Mutations in a nanobody designed against BolA

Target, the DNA-binding transcriptional regulator BolA from Alphaproteobacteria: MKRLDKIHSILSQALKPISIKITDDSDLHVGHAEASGAGETHFRLEIISEEFTNKTRVDRERLIHSLLADEFAAGLHSISIKASSPNDN

Starting binder, a 125-residue nanobody: QVQLVESGGGSVQAGGSLRLSCAASGTTSSIFEMGWFRQAPGKEREGVAALLVASGFTYYADSVKGRFTVSLDNAKNTVYLQMNSLKPEDTALYYCAAMDKFPDSGFDEAEYDYWGQGTQVTVSA

Predicted structure:
Amino acid sequence: MKRLDKIHSILSQALKPISIKITDDSDLHVGHAEASGAGETHFRLEIISEEFTNKTRVDRERLIHSLLADEFAAGLHSISIKASSPNDN
Amino acid sequence: QVQLVESGGGSVQAGGSLRLSCAASGTTSSIFEMGWFRQAPGKEREGVAALLVASGFTYYADSVKGRFTVSLDNAKNTVYLQMNSLKPEDTALYYCAAMDKFPDSGFDEAEYDYWGQGTQVTVSA
Repeated sequence: MKRLDKIHSILSQALKPISIKITDDSDLHVGHAEASGAGETHFRLEIISEEFTNKTRVDRERLIHSLLADEFAAGLHSISIKASSPNDN
Repeated sequence: QVQLVESGGGSVQAGGSLRLSCAASGTTSSIFEMGWFRQAPGKEREGVAALLVASGFTYYADSVKGRFTVSLDNAKNTVYLQMNSLKPEDTALYYCAAMDKFPDSGFDEAEYDYWGQGTQVTVSA
């Protein structure tokens, strides 16, 4: 299973998002693209979930990082997060 | 069980720097988060900085943002707190803490299962 699919499954199950979009940005961050066996390392996430209501930006990112702990241990290097609730002003 | 040992405390003049260390031993593979708390005389203990072990995600109390940096040396199971531009109000007993459960709220002391003995930081005007 590709890491993008794992991230999607983990976050969908835990956060029941209204909207989720995940992009693998690994090619944009590889200094030696042809030598990159380390694809699936850098992701961009846009996610909307009611679970983020009344959480600060820091707590939203902390929650997502905690949910993805196994993926970070397995080679995920970074994830750029845009996390919103439907009630954000 | 996890054991935490702090070091690096001391006295420094305002504007100075100190680096605290916290070495973790025992069943450290179970640790989700490590953090620093502090308690000034007559005040409640408060969170200072914390780090999620798997991802390296860090977060800070507003009063120390831009001045303090928490980091981890995974090979040594050691978390550091680099404190720059120190102020007299940073004077406190600093504790290292760790949690081995899925975190819920940032800087919630009740979620931290393991605590060090504390190391004193004194900042003179």

The site is a helical surface around target R62. Binder E33, in CDR1, forms a salt bridge with this arginine. In CDR2, binder L52, A54, S55, F57 and Y59 cover the target from V58 to F72. In CDR3, binder F102 lies against target L63, S66 and L67, while binder P103 and S105 meet the arginine. Numbering is sequential along each chain and follows no antibody scheme.

All structures and binding outcomes here are computed predictions, and none comes from an assay. Each mutant is made from the running best, initially the starting binder.

1. For this binder, F57H/F102H is predicted to hinder binding severely. Binder F57 had covered target V58, E61, R62 and H65, and binder F102 the patch around target L63. Histidine is smaller and more polar, so it probably fits one or both surfaces less well, but the mutant has no reliable pose to show this.

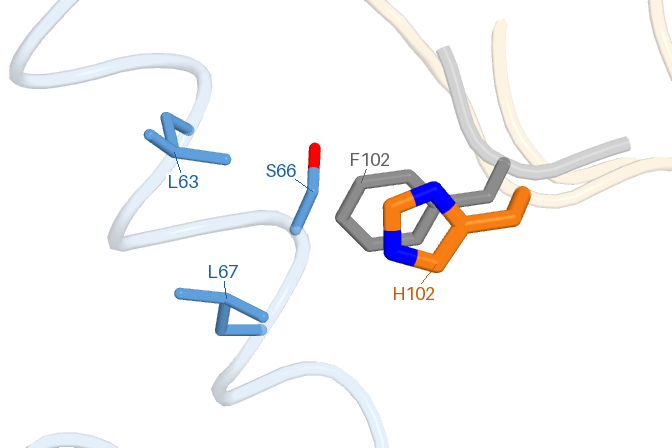
F102H overlaid on the earlier pose, with the old side chain gray, the new one orange, and target L63, S66 and L67 blue. Here and below, any dashes link polar atoms that lie close in one sampled model; the text follows the consensus of the predictions, so the two can differ.

2. The model output for L52Y/F57L/G106P is greatly impaired binding. Binder L52 and F57 had shared the surface of target R62 and H65, while binder G106 only grazed target D59 and R62. No dependable complex emerges. Redistributing bulk within CDR2 may spoil its fit, or proline may distort CDR3.

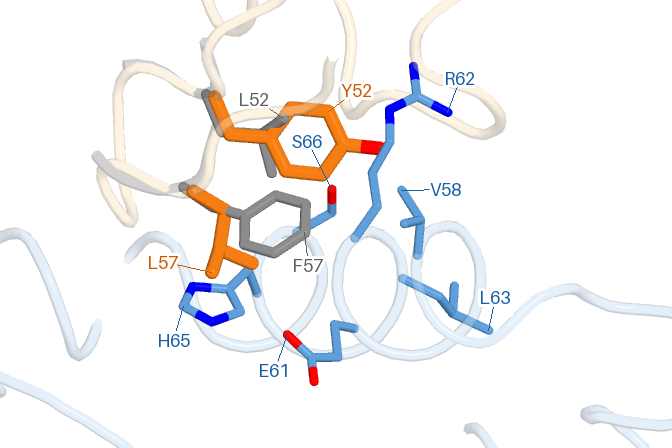
F57L and L52Y overlaid on the earlier pose, near target V58, E61, R62, H65 and S66.

3. Carrying Y59G/F102W/S105V, the binder is expected to bind far worse than the running best. Glycine removes the binder Y59 side chain, which had rested on target V58 and hydrogen-bonded to target R62. The other mutations enlarge binder F102 and branch S105, whose backbone had bonded to the same arginine. The new pose is uncertain, and the effects cannot be separated.

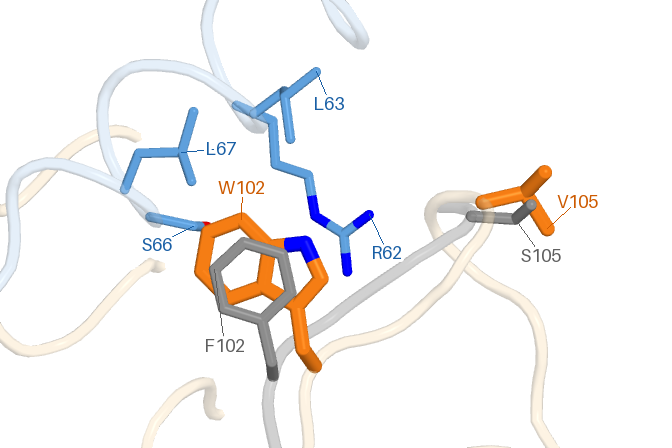
F102W and S105V overlaid on the earlier pose, near target R62, L63, S66 and L67.

4. The binder with S55I/D104W/G106D is a much weaker predicted hit than the running best. Isoleucine lacks the hydroxyl of binder S55, a residue that had hydrogen-bonded to target H65. Binder D104 and G106 had made only marginal contact, but aspartate at 106 could be repelled by target D59. No trustworthy pose is available to test either explanation.

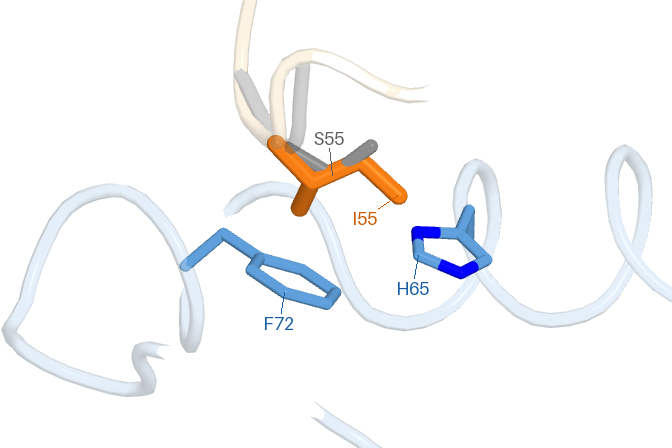
S55I overlaid on the earlier pose, near target H65 and F72.

5. For this binder, D104G/G106S is predicted to help binding. Both positions had scarcely reached the target. Now the binder G104 backbone hydrogen-bonds to target R62, and binder S106 bonds to target D59 through backbone and side chain while leaning on the arginine. Binder L52 loses touch with target S66. Glycine's flexibility may let the loop turn its backbone toward the helix. This mutant becomes the running best.

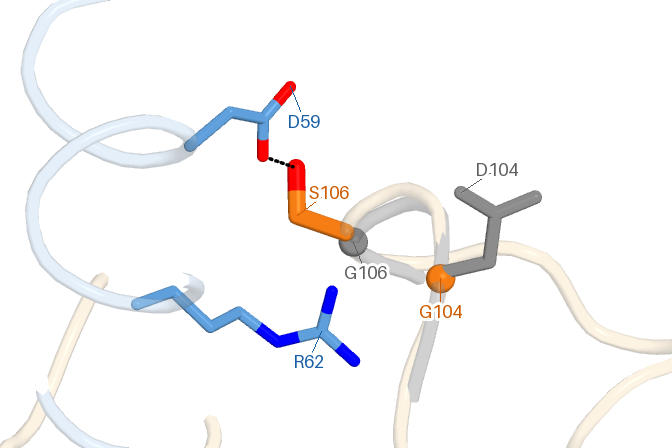
G106S and D104G with target D59 and R62.

6. The model output for P103A/S106A is greatly improved binding. Binder P103 had rested on target S66, whereas A103 makes a backbone hydrogen bond to target R62, perhaps because removing the ring frees the loop. Binder A106 keeps only the backbone bond to target D59. Binder F32 gains contact with target S66, and binder F102 with the arginine, which loses its contact with binder F57 and its hydrogen bond to binder Y59. Binder A54 leaves target A69. Both mutations are carried forward.

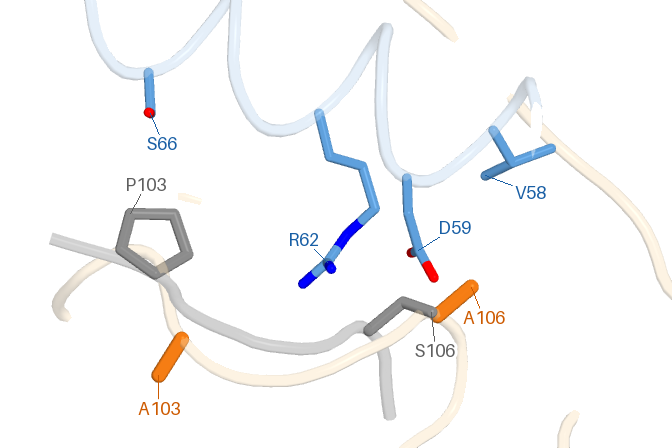
S106A and P103A with target V58, D59, R62 and S66.

7. Carrying F57M/F102Y/A106P, the binder is computed to bind far worse than the running best. Binder Y102 adds hydrogen bonds to target K55 and the target D59 backbone, but binder M57 loses target E61 and retains only H65. Binder P106, lacking an amide hydrogen, trades the backbone bond to target D59 for contact with target V58 and R62. The losses plausibly outweigh the new bonds.

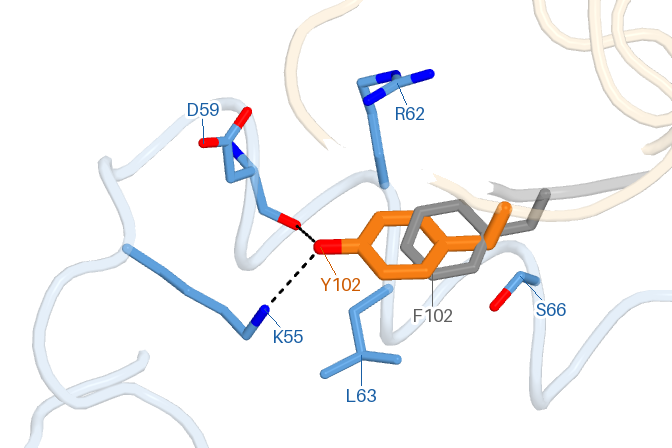
F102Y with target K55, D59, R62, L63 and S66.

8. The binder with S55Y/A106D is modelled as a far weaker hit than the running best. Binder S55 had fitted against target H65 and F72, where tyrosine may be too large. The binder A106 backbone had bonded to target D59, so aspartate again risks pairing like charges. The mutant cannot be placed with confidence.

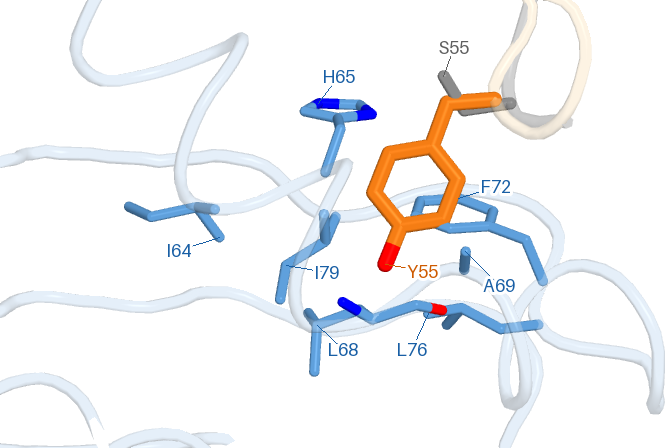
S55Y overlaid on the earlier pose, among target residues including H65, L68, A69 and F72.

9. For this binder, L52F/A106P is predicted to hinder binding sharply. Binder F52 keeps the leucine's contacts with target R62 and H65 and adds target S66, while binder F57 and Y59 recover their lost interactions with the arginine. Binder P106 touches target D59 and R62 but forfeits the backbone hydrogen bond. That loss, shared with mutant 7, is a likely cause, although neither mutant isolates it.

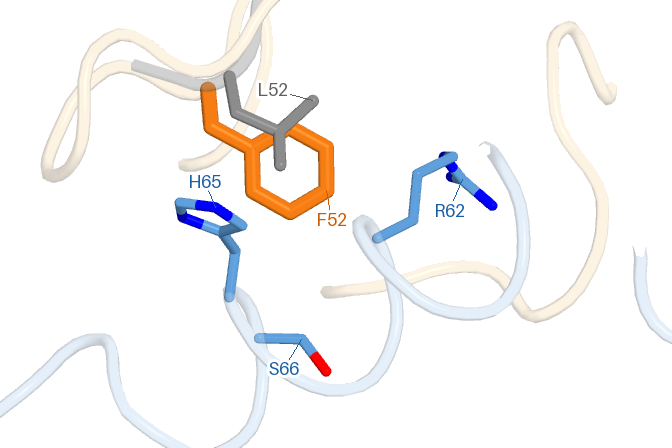
L52F with target R62, H65 and S66.

10. The model output for F32D/D100T/A106S is improved binding. Binder S106 keeps the backbone bond to target D59 and restores the side-chain bond, a hydroxyl being a natural partner for a carboxylate. Binder D32 gives up the phenylalanine's contact with target S66, and position 100 has no lasting contact before or after. Binder L52, A54 and F57 regain target S66, A69 and R62, respectively. Serine offers the most visible explanation, but mutant 6 advanced while losing it, so its share is uncertain. All three mutations are kept.

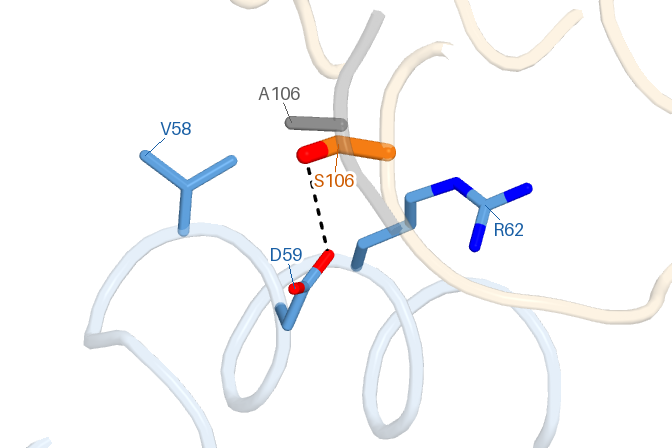
A106S with target V58, D59 and R62.

11. Carrying A54G/F102A/S105D, the binder is expected to bind much worse than the running best. Binder G54 loses target A69. Without its ring, binder position 102 exchanges packing across target R62, L63 and S66 for a backbone bond to that serine. Binder D105 brings a negative charge close to target D59, and binder A103 loses its bond to target R62. Lost packing and repulsion probably both contribute.

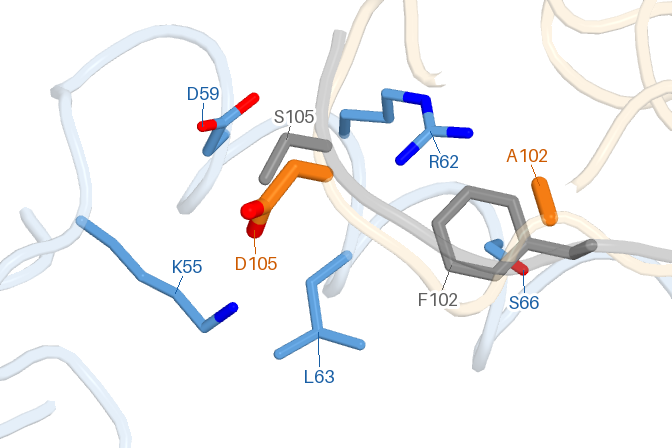
F102A and S105D with target K55, D59, R62, L63 and S66.

12. The binder with L52D/F57K is a far weaker predicted hit than the running best. Binder L52 and F57 had formed a nonpolar cover over target R62 and H65. Although the new charges might seem to complement target R62 and E61, no credible pose results, possibly because stripping water from them costs too much.

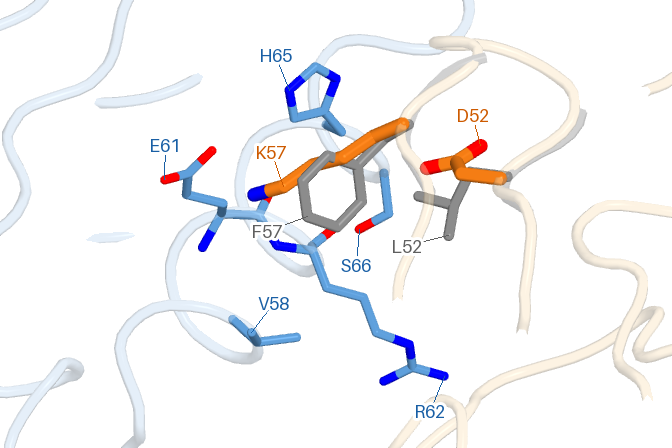
F57K and L52D overlaid on the earlier pose, near target V58, E61, R62, H65 and S66.

13. For this binder, E33T/L52F is computed to hinder binding heavily. Threonine is short and neutral, and cannot replace the salt bridge from binder E33 to target R62. Binder F52 was compatible with a defined pose in mutant 9, so the lack of one here points tentatively to the missing glutamate.

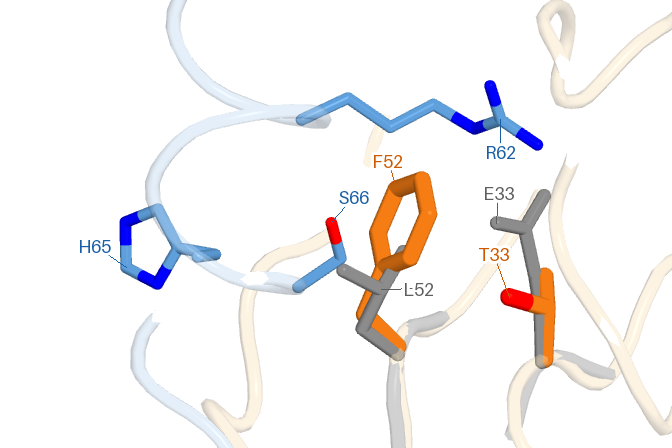
L52F and E33T overlaid on the earlier pose, near target R62, H65 and S66.

14. The model output for E33Y/A103W/S105Y is severely impaired binding. Target R62 again loses its charged partner. Large rings also replace binder A103, whose backbone had bonded to that arginine, and binder S105, which had only brushed the target. They may crowd the loop, but the binder's placement is too uncertain to tell.

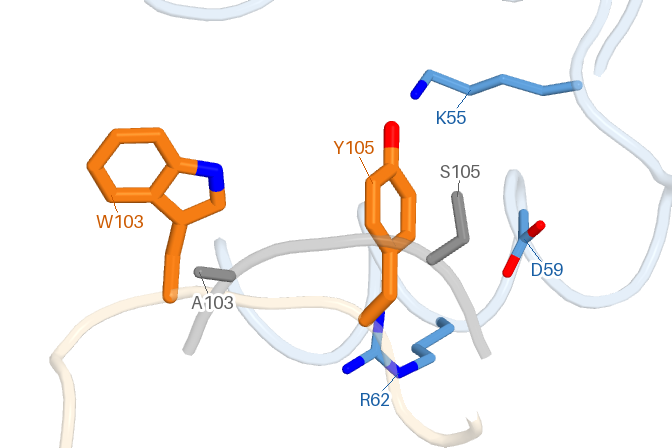
S105Y and A103W overlaid on the earlier pose, near target K55, D59 and R62.

15. Carrying E33N/L52H/M99E, the binder is predicted to bind far worse than the running best. The salt bridge to target R62 disappears, and neither binder N33 nor E99 holds a steady contact. The binder adopts a different pose, in which H52 hydrogen-bonds to target D5 and H8 in place of the leucine's contacts around target H65. The move suggests that the original site is no longer well matched.

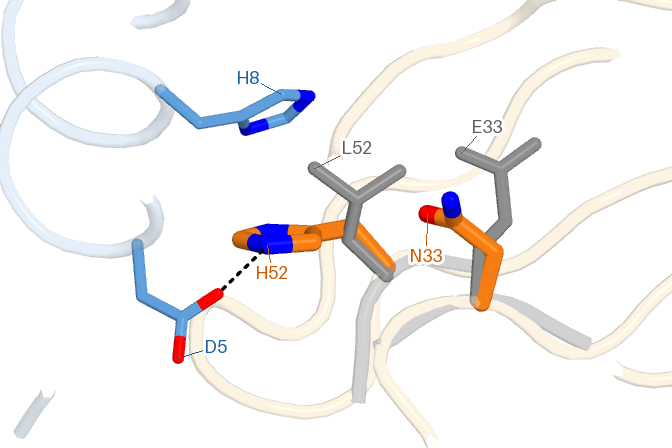
L52H and E33N with target D5 and H8, the old binder overlaid on the new pose.

16. The binder with A54M/F102W is modelled as a much weaker hit than the running best. Binder M54 keeps target A69 and also reaches target A73, while binder W102 meets target R62, L63 and S66, as phenylalanine did. The contacts do not explain this result, though the extra bulk may strain the fit.

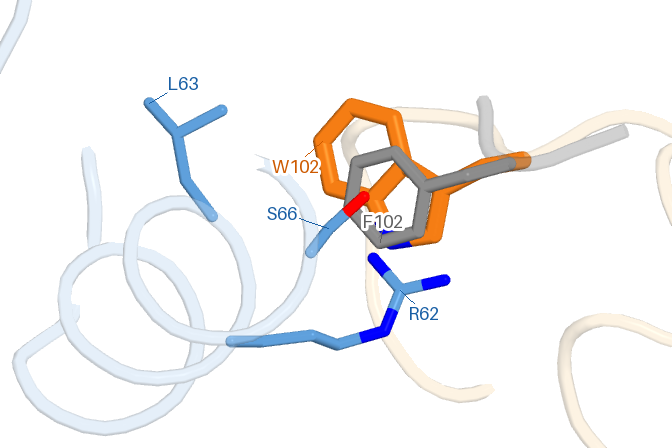
F102W with target R62, L63 and S66.

17. For this binder, L52Y/S105Y is expected to hinder binding greatly. Binder L52 had nestled against target R62, H65 and S66, and binder S105 had skimmed target D59 and R62. No reliable pose is found. Either position may lack room for tyrosine, in keeping with mutants 2 and 14.

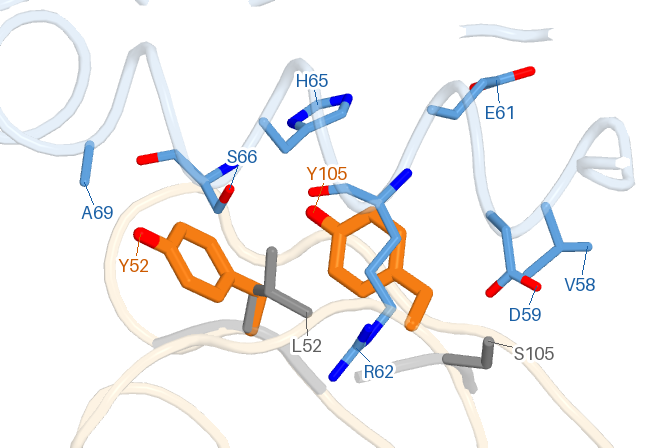
L52Y and S105Y overlaid on the earlier pose, among target residues including D59, R62, H65 and S66.

The best design overall is mutant 10, which differs from the start by F32D/D100T/P103A/D104G/G106S. It is predicted to bind far better than the starting binder, with a confidently modelled interface.

Final binder: QVQLVESGGGSVQAGGSLRLSCAASGTTSSIDEMGWFRQAPGKEREGVAALLVASGFTYYADSVKGRFTVSLDNAKNTVYLQMNSLKPEDTALYYCAAMTKFAGSSFDEAEYDYWGQGTQVTVSA

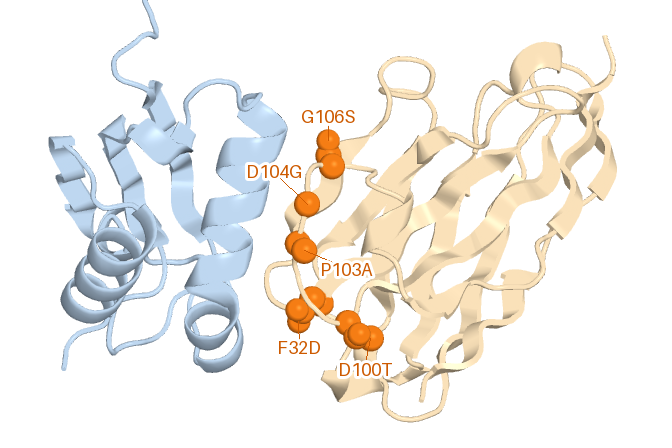
The whole final complex, with the target pale blue, the binder pale orange, and side chains that differ from the start as orange spheres.

The predictions favor a binder that surrounds target R62. Binder E33 supplies the opposite charge, Y59 a hydrogen-bonding aromatic side chain, and L52, F57 and F102 nonpolar surfaces that extend over the neighboring helix. At the edge of the site, small binder residues are favored: A54 against target A69, and S55 against target H65 and F72. In CDR3, binder A103 and G104 offer their backbone to the arginine, and binder S106 engages target D59 with both backbone and hydroxyl.

Because every mutant combines mutations, the warnings about single positions are inferences. The predictions disfavor removing the binder's charge at 33, placing acidic residues at 105 or 106 near target D59, and putting proline at 106. They also disfavor polar or charged replacements at 52 and 57, departures from phenylalanine at 102, and added bulk at 52, 54, 55, 103 or 105. On this surface, a close fit with backbone hydrogen bonds appears to count for more than larger side chains.